A binder for this site on a DMP19 family protein from Flavobacteriaceae faces a mixed chemical problem: acidic, basic and amide side chains lie among aromatic and aliphatic ones. It has to cover the nonpolar surface without stranding polar groups away from water.

Target sequence: METVLEMDREDLIVTEIDTYLNEISNYGQEIEKLNSSQRVLLIIENLQREINNGGFKQFYWNSSGDYAMETVDTLKQIGATITAGVVKKANDQFPDGLVPEDRDKRGEVLNLIGEKSSEYWNALDLKFYGPNKETGIWEIDDLPNLLIKFVKANKADFEK

Starting binder, an 83-residue helical minibinder: SDEEDKAVLRLIRERLRKALDENDQRKVDIAVDAFIFFLKLSRKLSPELNKEVDELKEVLAEAAEKYGSKSGKRAIFIVDELR

Predicted starting complex, target first:
């Protein structure tokens, strides 16, 4: 068994922990099995995974949408305030800015607002894919470095 | 260093190839996410890495075709944006 915390490459530490957390949580469907630090890492990695694969639209359709409201607070916890603002804007497309935790209810809302909200969400998705082409500035936080810092600050919670 | 980066890219390519050979879409997605994490952490791609990146792009294209992996296409897009 490879000891993740002994690796020389910091970029591999986060992704290896993410792999493990997905295995023990059934890919985020059983997130209550994770301690508070593991939960933070999985929530933020799943946000990025869903956006990379299918954007905010996919994020809300899948189980990751169950904790869409918590995702905003979780990003703030690691200092990712710009990204938290982006996710908040995405959540605000739901009535009253409240994303239903129940997947069936959330799907019903998506069927009602999805066409109207799709262009808005697509524009927010672009912020995760590269810097603003006109300014050259990323419009989300440096999540890789923030996550590495979070893991190092909470090593005991990731040791197993 | 460029040597450490090459080693990471070769590891990711090996993991992606193994996941494809095993028909394990979840492992494919995890390997692709590791590459995207690498790209965002690096923010720029040294030309010294072009060979390793191009070899990985070939495997990513295969993953996108075989599984309809949208994240594989996304990773290729990000490479082009950073180059």
């Amino acid at each position: 068994m490879e000891t993740v915390l002994e690796m020389d490459r910091e970029d591999l530490i986060v992704t290896e922990i993410d792999t493990y957390l997905n295995e023990i949580s059934n890919y985020g469907q059983e997130i209550e099995k994770l301690n508070s630090s593991q939960r933070v890492l999985l929530i933020i990695e799943n946000l990025q995974r869903e956006i990379n694969n299918g954007g905010f639209k996919q994020f809300y359709w899948n189980s990751s949408g169950d904790y869409a409201m918590e995702t905003v607070d979780t990003l703030k916890q690691i200092g990712a305030t710009i990204t938290a603002g982006v996710v908040k804007k995405a959540n605000d497309q739901f009535p009253d800015g409240l994303v239903p935790e129940d997947r069936d209810k959330r799907g019903e809302v998506l069927n009602l607002i999805g066409e109207k909200s799709s262009e808005y969400w697509n524009a927010l998705d672009l912020k995760f894919y590269g810097p603003n082409k006109e300014t050259g500035i990323w419009e989300i936080d440096d999540l890789p470095n923030l996550l590495i810092k979070f893991v190092k600050a909470n090593k005991a919670d990731f040791e197993k | 260093s460029d040597e450490e980066d090459k080693a990471v890219l070769r590891l990711i390519r090996e993991r992606l190839r193994k996941a494809l050979d095993e028909n394990d879409q979840r492992k494919v997605d995890i390997a692709v996410d590791a590459f995207i994490f690498f790209l965002k952490l690096s923010r720029k791609l040294s030309p010294e890495l072009n060979k390793e990146v191009d070899e990985l792009k070939e495997v990513l294209a295969e993953a996108a075709e075989k599984y309809g992996s949208k994240s594989g296409k996304r990773a290729i897009f990000i490479v082009d944006e950073l180059r």

All structures and verdicts on binding here are computed, and none has been checked by experiment. Each mutant carries substitutions in the binder and is compared with the working design, the best one so far.

Binder Ser71, in helix 4, rests against target Asn53. What does S71H do?

Result: Predicted binding is essentially unchanged, and the starting binder remains the working design. Histidine meets the same asparagine, so its ring seems to be tolerated without adding much.

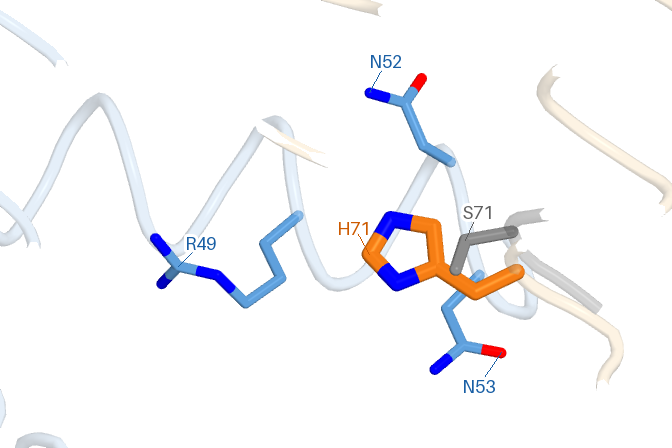
S71H near target Arg49, Asn52 and Asn53, with the old side chain gray, the new one orange and target residues blue. These views use one predicted model apiece and draw its polar contacts as dashes; the discussion ignores those that don't recur across predictions.

Binder Arg15, in helix 1, forms a salt bridge with target Glu16. How does R15K compare?

Result: The mutant outperforms in silico and becomes the working design. Lysine keeps the bridge and adds a hydrogen bond to target Thr19, while binder Ile30 and Lys40 gain contacts. The compact ammonium group may fit here more easily than guanidinium.

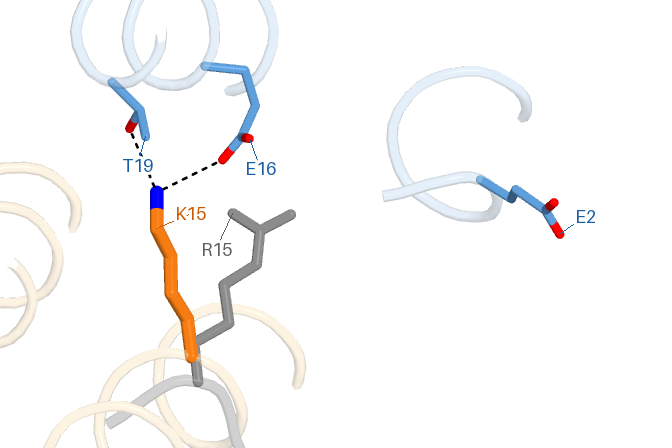
R15K with target Glu2, Glu16 and Thr19.

In helix 2, binder Ile36 lies against target Asn52. What follows from I36R?

Result: Predicted binding is reduced, so isoleucine stays. Arginine hydrogen-bonds to Asn52, but binder Lys40 loses its hydrogen bond to the backbone of target Phe128. The long side chain may unsettle its neighbors.

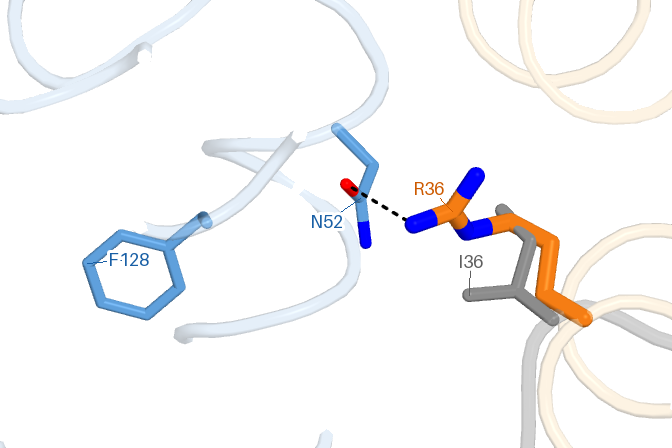
I36R with target Asn52 and Phe128.

Binder Ala7 touches target Met7, Ser71 contacts target Asn52 and Asn53, and Arg74 lies against target Asn52 and Tyr129. What if A7L, S71T and R74I come together?

Result: Predicted binding holds level, and none is kept. Leu7 still meets Met7, and Ile74 retains only Tyr129. Thr71 hydrogen-bonds to Asn53 and the Asn52 backbone, possibly offsetting that loss.

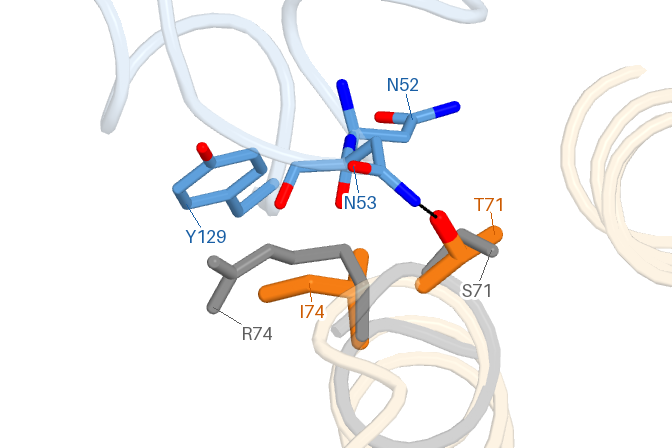
S71T and R74I with target Asn52, Asn53 and Tyr129.

Binder Phe37, in helix 2, sits among target Asp11, Val14, Thr15, Pro144 and Ile148. What does the added hydroxyl of F37Y do?

Result: The mutant underperforms in silico by a wide margin and is dropped. Tyrosine hydrogen-bonds to the Pro144 backbone but loses Asp11 and Ile148. Accommodating the hydroxyl probably shifts the ring out of a snug, largely nonpolar pocket.

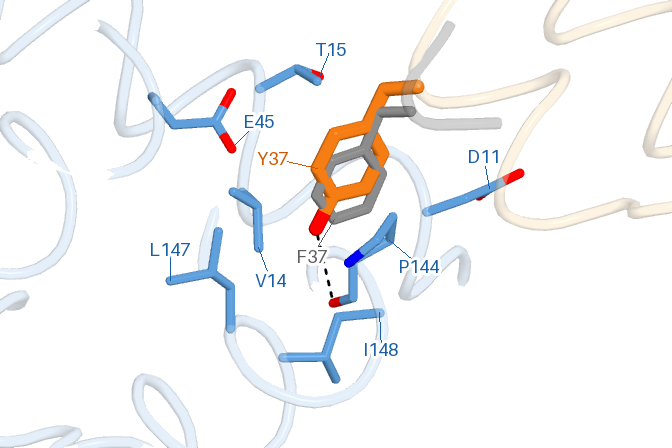
F37Y amid target Asp11, Val14, Thr15, Pro144 and Ile148.

Along helix 2, binder Arg26 contacts target Tyr27, Lys27 grazes it, and Ile30 covers target Thr19, Asn22 and Tyr27. How do R26N, K27R and I30L fare together?

Result: Predicted binding is improved, and all three are carried forward. Asn26 keeps Tyr27, Leu30 keeps Thr19 and Asn22, and Arg27 forms a salt bridge with target Glu23, although binder Lys15 loses its bond to Thr19. No single substitution can be credited.

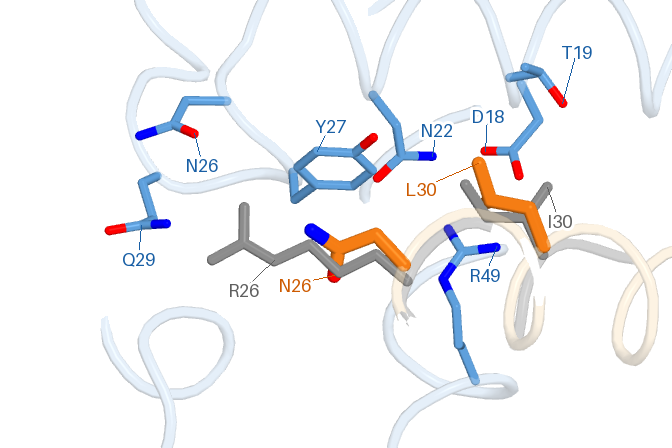
I30L and R26N near target Thr19, Asn22 and Tyr27.

Binder Ile36 still rests on target Asn52. How does I36R behave in this new background?

Result: It underperforms in silico and is set aside. Arginine touches Asn52 without a hydrogen bond, and binder Lys40 again loses target Phe128. Binder Asp33 also comes close to target Asp18 and Glu45, a likely source of repulsion.

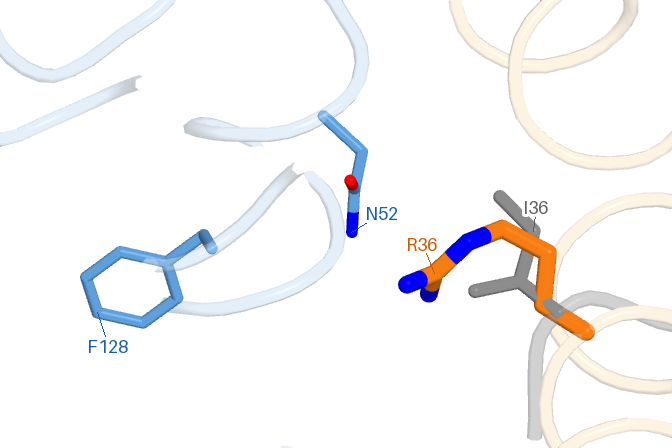
I36R beside target Asn52 and Phe128.

Binder Gly72, in helix 4, has no lasting contact with the target. What comes of G72A?

Result: The mutant outperforms in silico, so alanine joins the working design. It makes no lasting contact either, but binder Ile78 now meets target Tyr129, and binder Arg43 meets target Asp142. Alanine favors helices more than glycine does and may steady this one.

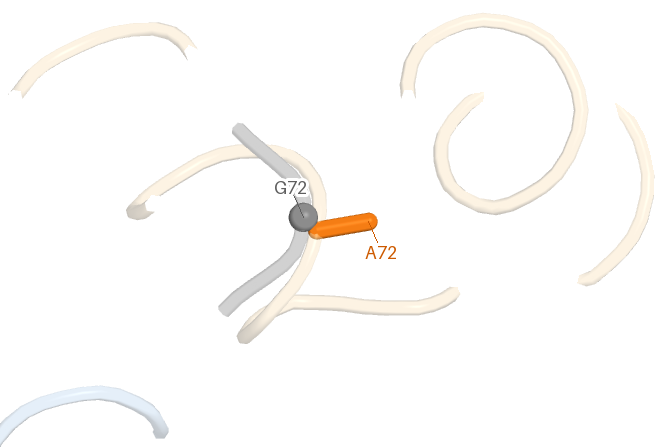
G72A, with no target residue near enough to draw.

With Ala72 in place, what happens when I36R replaces the binder isoleucine lying against target Asn52?

Result: Predicted binding is again reduced, and Ile36 stays. Arginine now hydrogen-bonds to target Gln48. The bond from binder Lys40 to the target Phe128 backbone disappears in all three backgrounds, suggesting a recurring cost of arginine here.

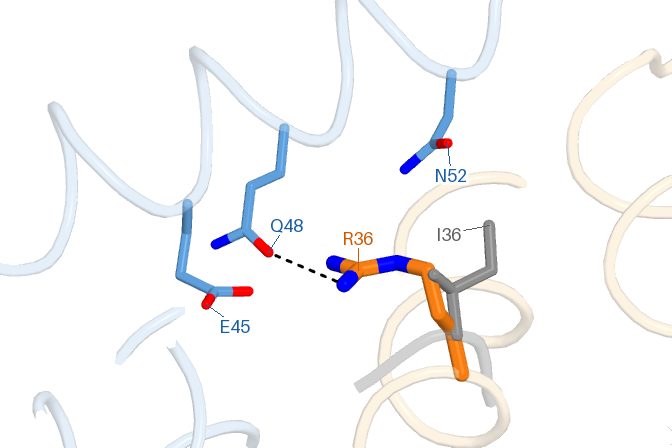
I36R with target Glu45, Gln48 and Asn52.

Binder Leu20, in helix 1, does not consistently touch the target. Does L20V matter?

Result: Predicted binding is about the same, and leucine is retained. Valine also stays clear of the target, and the binder apparently tolerates the smaller side chain.

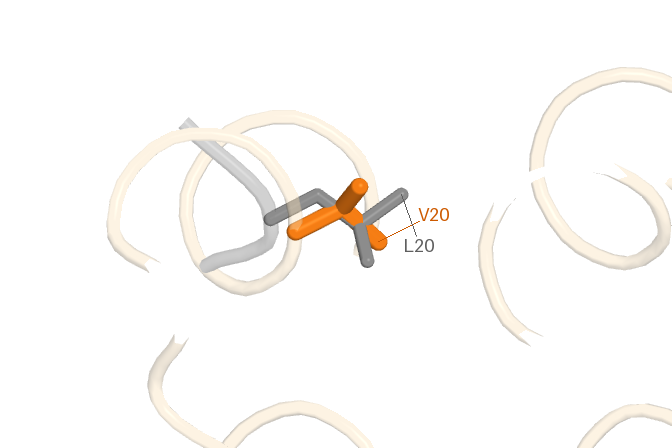
L20V, with no target residue close enough to show.

Binder Lys15 pairs with target Glu16, Asp33 pairs with target Arg49, and Phe37 fills its pocket. What is the effect of K15A, D33L and F37L?

Result: Predicted binding is sharply reduced, and the set is discarded. Both salt bridges vanish, though Leu33 still touches Arg49, and Leu37 reaches only target Pro144. An underfilled pocket is a plausible cause, but the lost charges may contribute.

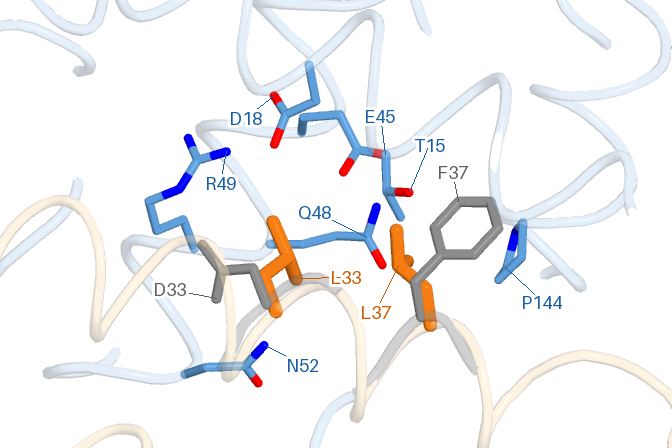
F37L and D33L near target Thr15, Arg49 and Pro144.

Binder Asp5 pairs with target Arg9, Lys70 touches target Asn53, and Arg74 hydrogen-bonds to target Tyr129 and the Asn52 backbone. Where do D5E, K70L and R74K lead?

Result: The mutant underperforms heavily in silico and is not kept. Glu5 loses Arg9, Leu70 still touches Asn53, and Lys74 keeps its neighbors without the hydrogen bonds. Binder Phe77 and Ile78 also leave Tyr129. Helix 4 may have loosened, though the blame cannot be apportioned.

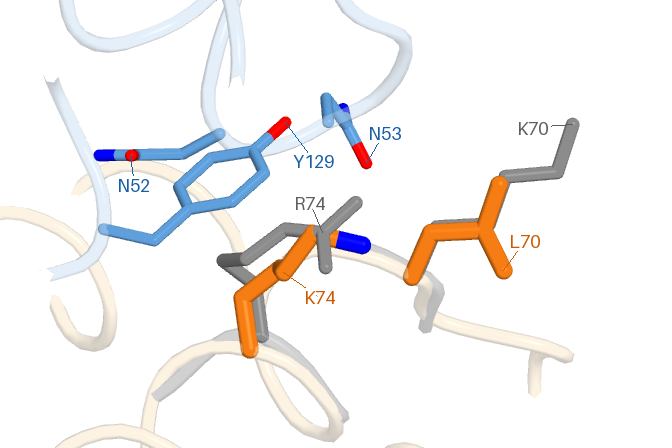
R74K and K70L with target Asn52, Asn53 and Tyr129.

Binder Ser1 brushes target Arg9, Asn26 contacts target Tyr27, and Phe37 occupies its pocket. What about S1N, N26L and F37M?

Result: A large reduction in predicted binding leaves the working design as it is. Asn1 makes no lasting contact, Leu26 keeps Tyr27, and Met37 loses target Asp11 and Ile148. Given the other mutants at position 37, losing phenylalanine is the likeliest cause, although it is not isolated here.

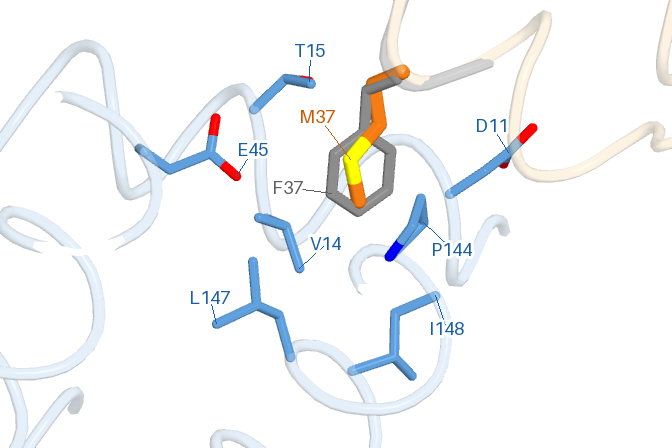
F37M amid target Asp11, Val14, Thr15, Pro144 and Ile148.

Binder Arg27 forms a salt bridge with target Glu23. What does the reversion R27K do?

Result: Predicted binding is effectively unchanged, and arginine stays. Lysine loses the bridge, while binder Glu81 gains one with target Lys133. The Glu23 pairing therefore looks dispensable and may not explain the earlier three-way gain.

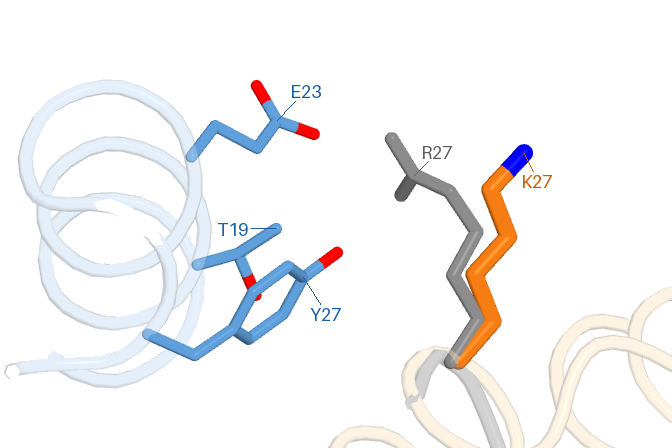
R27K with target Thr19, Glu23 and Tyr27.

Binder Asp33, in helix 2, is salt-bridged to target Arg49. How does D33S perform?

Result: It outperforms in silico and becomes the working design. Serine hydrogen-bonds to Arg49, which binder Leu30 now touches too. With target Asp18 and Glu45 nearby, a neutral hydroxyl probably keeps the arginine engaged while avoiding repulsion.

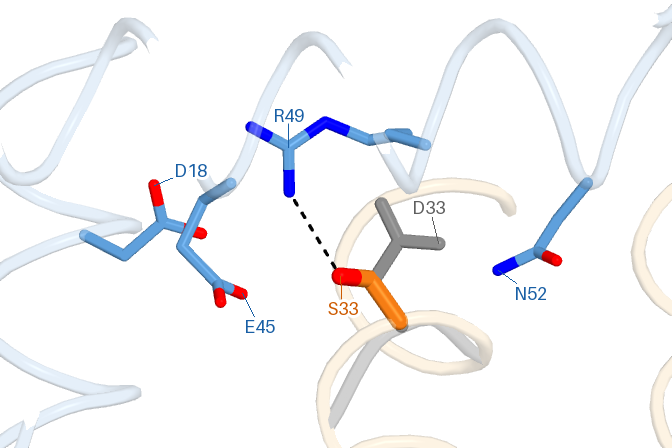
D33S with target Asp18, Glu45, Arg49 and Asn52.

Binder Asn50, in helix 3, lies away from the target. Does N50D make a difference?

Result: Predicted binding hardly moves, so asparagine remains. Aspartate finds no target partner either, and its charge is probably too remote to matter.

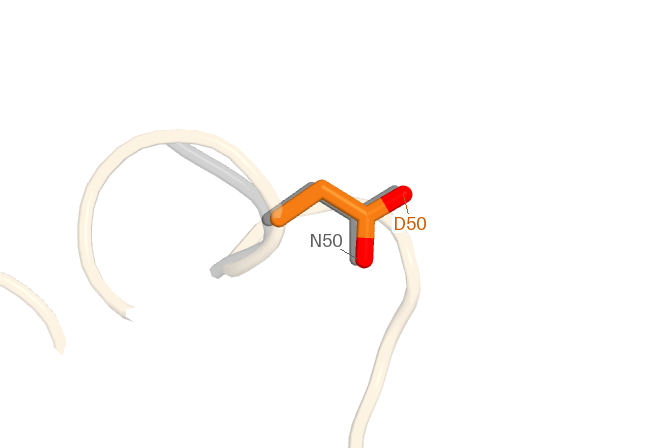
N50D, with no target residue within drawing range.

Binder Glu4, in helix 1, touches target Met7 and pairs with target Arg9. What does shortening it through E4D do?

Result: The mutant performs comparably in silico and is not adopted. Aspartate keeps Met7 but loses Arg9, suggesting that this bridge contributes little on its own.

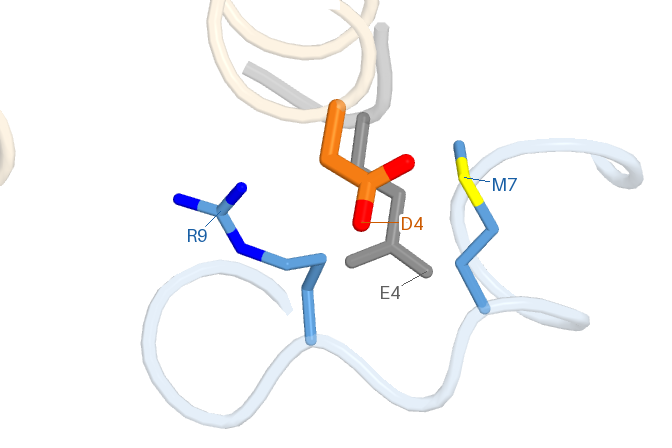
E4D with target Met7 and Arg9.

Binder Arg74 lies against target Asn52 and Tyr129 and hydrogen-bonds to both. What follows the charge reversal R74E?

Result: Predicted binding is reduced, and arginine is retained. Glutamate touches only Tyr129 and cannot donate a hydrogen bond to the Asn52 backbone. The isoleucine mutant may have escaped this cost because its Thr71 bonded to that backbone.

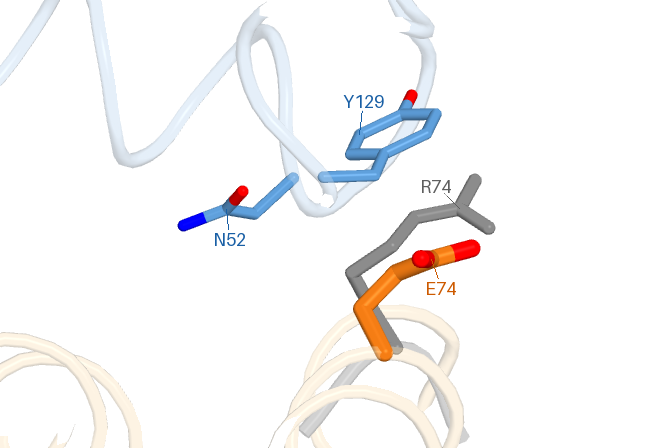
R74E with target Asn52 and Tyr129.

The best design overall carries R15K, R26N, K27R, I30L, D33S and G72A. It far outperforms the start in silico, and its interface is predicted with confidence.

Final sequence: SDEEDKAVLRLIREKLRKALDENDQNRVDLAVSAFIFFLKLSRKLSPELNKEVDELKEVLAEAAEKYGSKSAKRAIFIVDELR

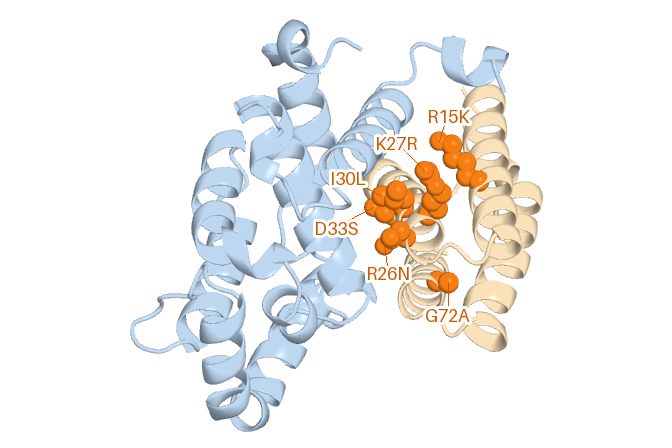
The final complex, with the target pale blue, the binder pale orange and side chains that differ from the start as orange spheres.

On helix 2, the predictions favor phenylalanine at binder position 37, set among target Val14, Thr15, Pro144 and Ile148, with binder Leu41 alongside. They prefer isoleucine to arginine at 36, leaving binder Lys40 bonded to the target Phe128 backbone, and a small neutral hydroxyl at 33, facing target Arg49. Binder Asn26, Arg27 and Leu30 are favored as a group.

On helix 4, they favor arginine at 74, linking target Asn52 and Tyr129, with binder Phe77 and Ile78 against that tyrosine and helix-forming alanine at 72. On helix 1, lysine at 15 suits target Glu16.

They argue against tyrosine at 37, and probably leucine or methionine too, against arginine at 36, and against acids at 33 or 74. The salt bridges from binder positions 4 and 27 appear optional, and an added hydrogen bond is not expected to help if it displaces the contacts around it.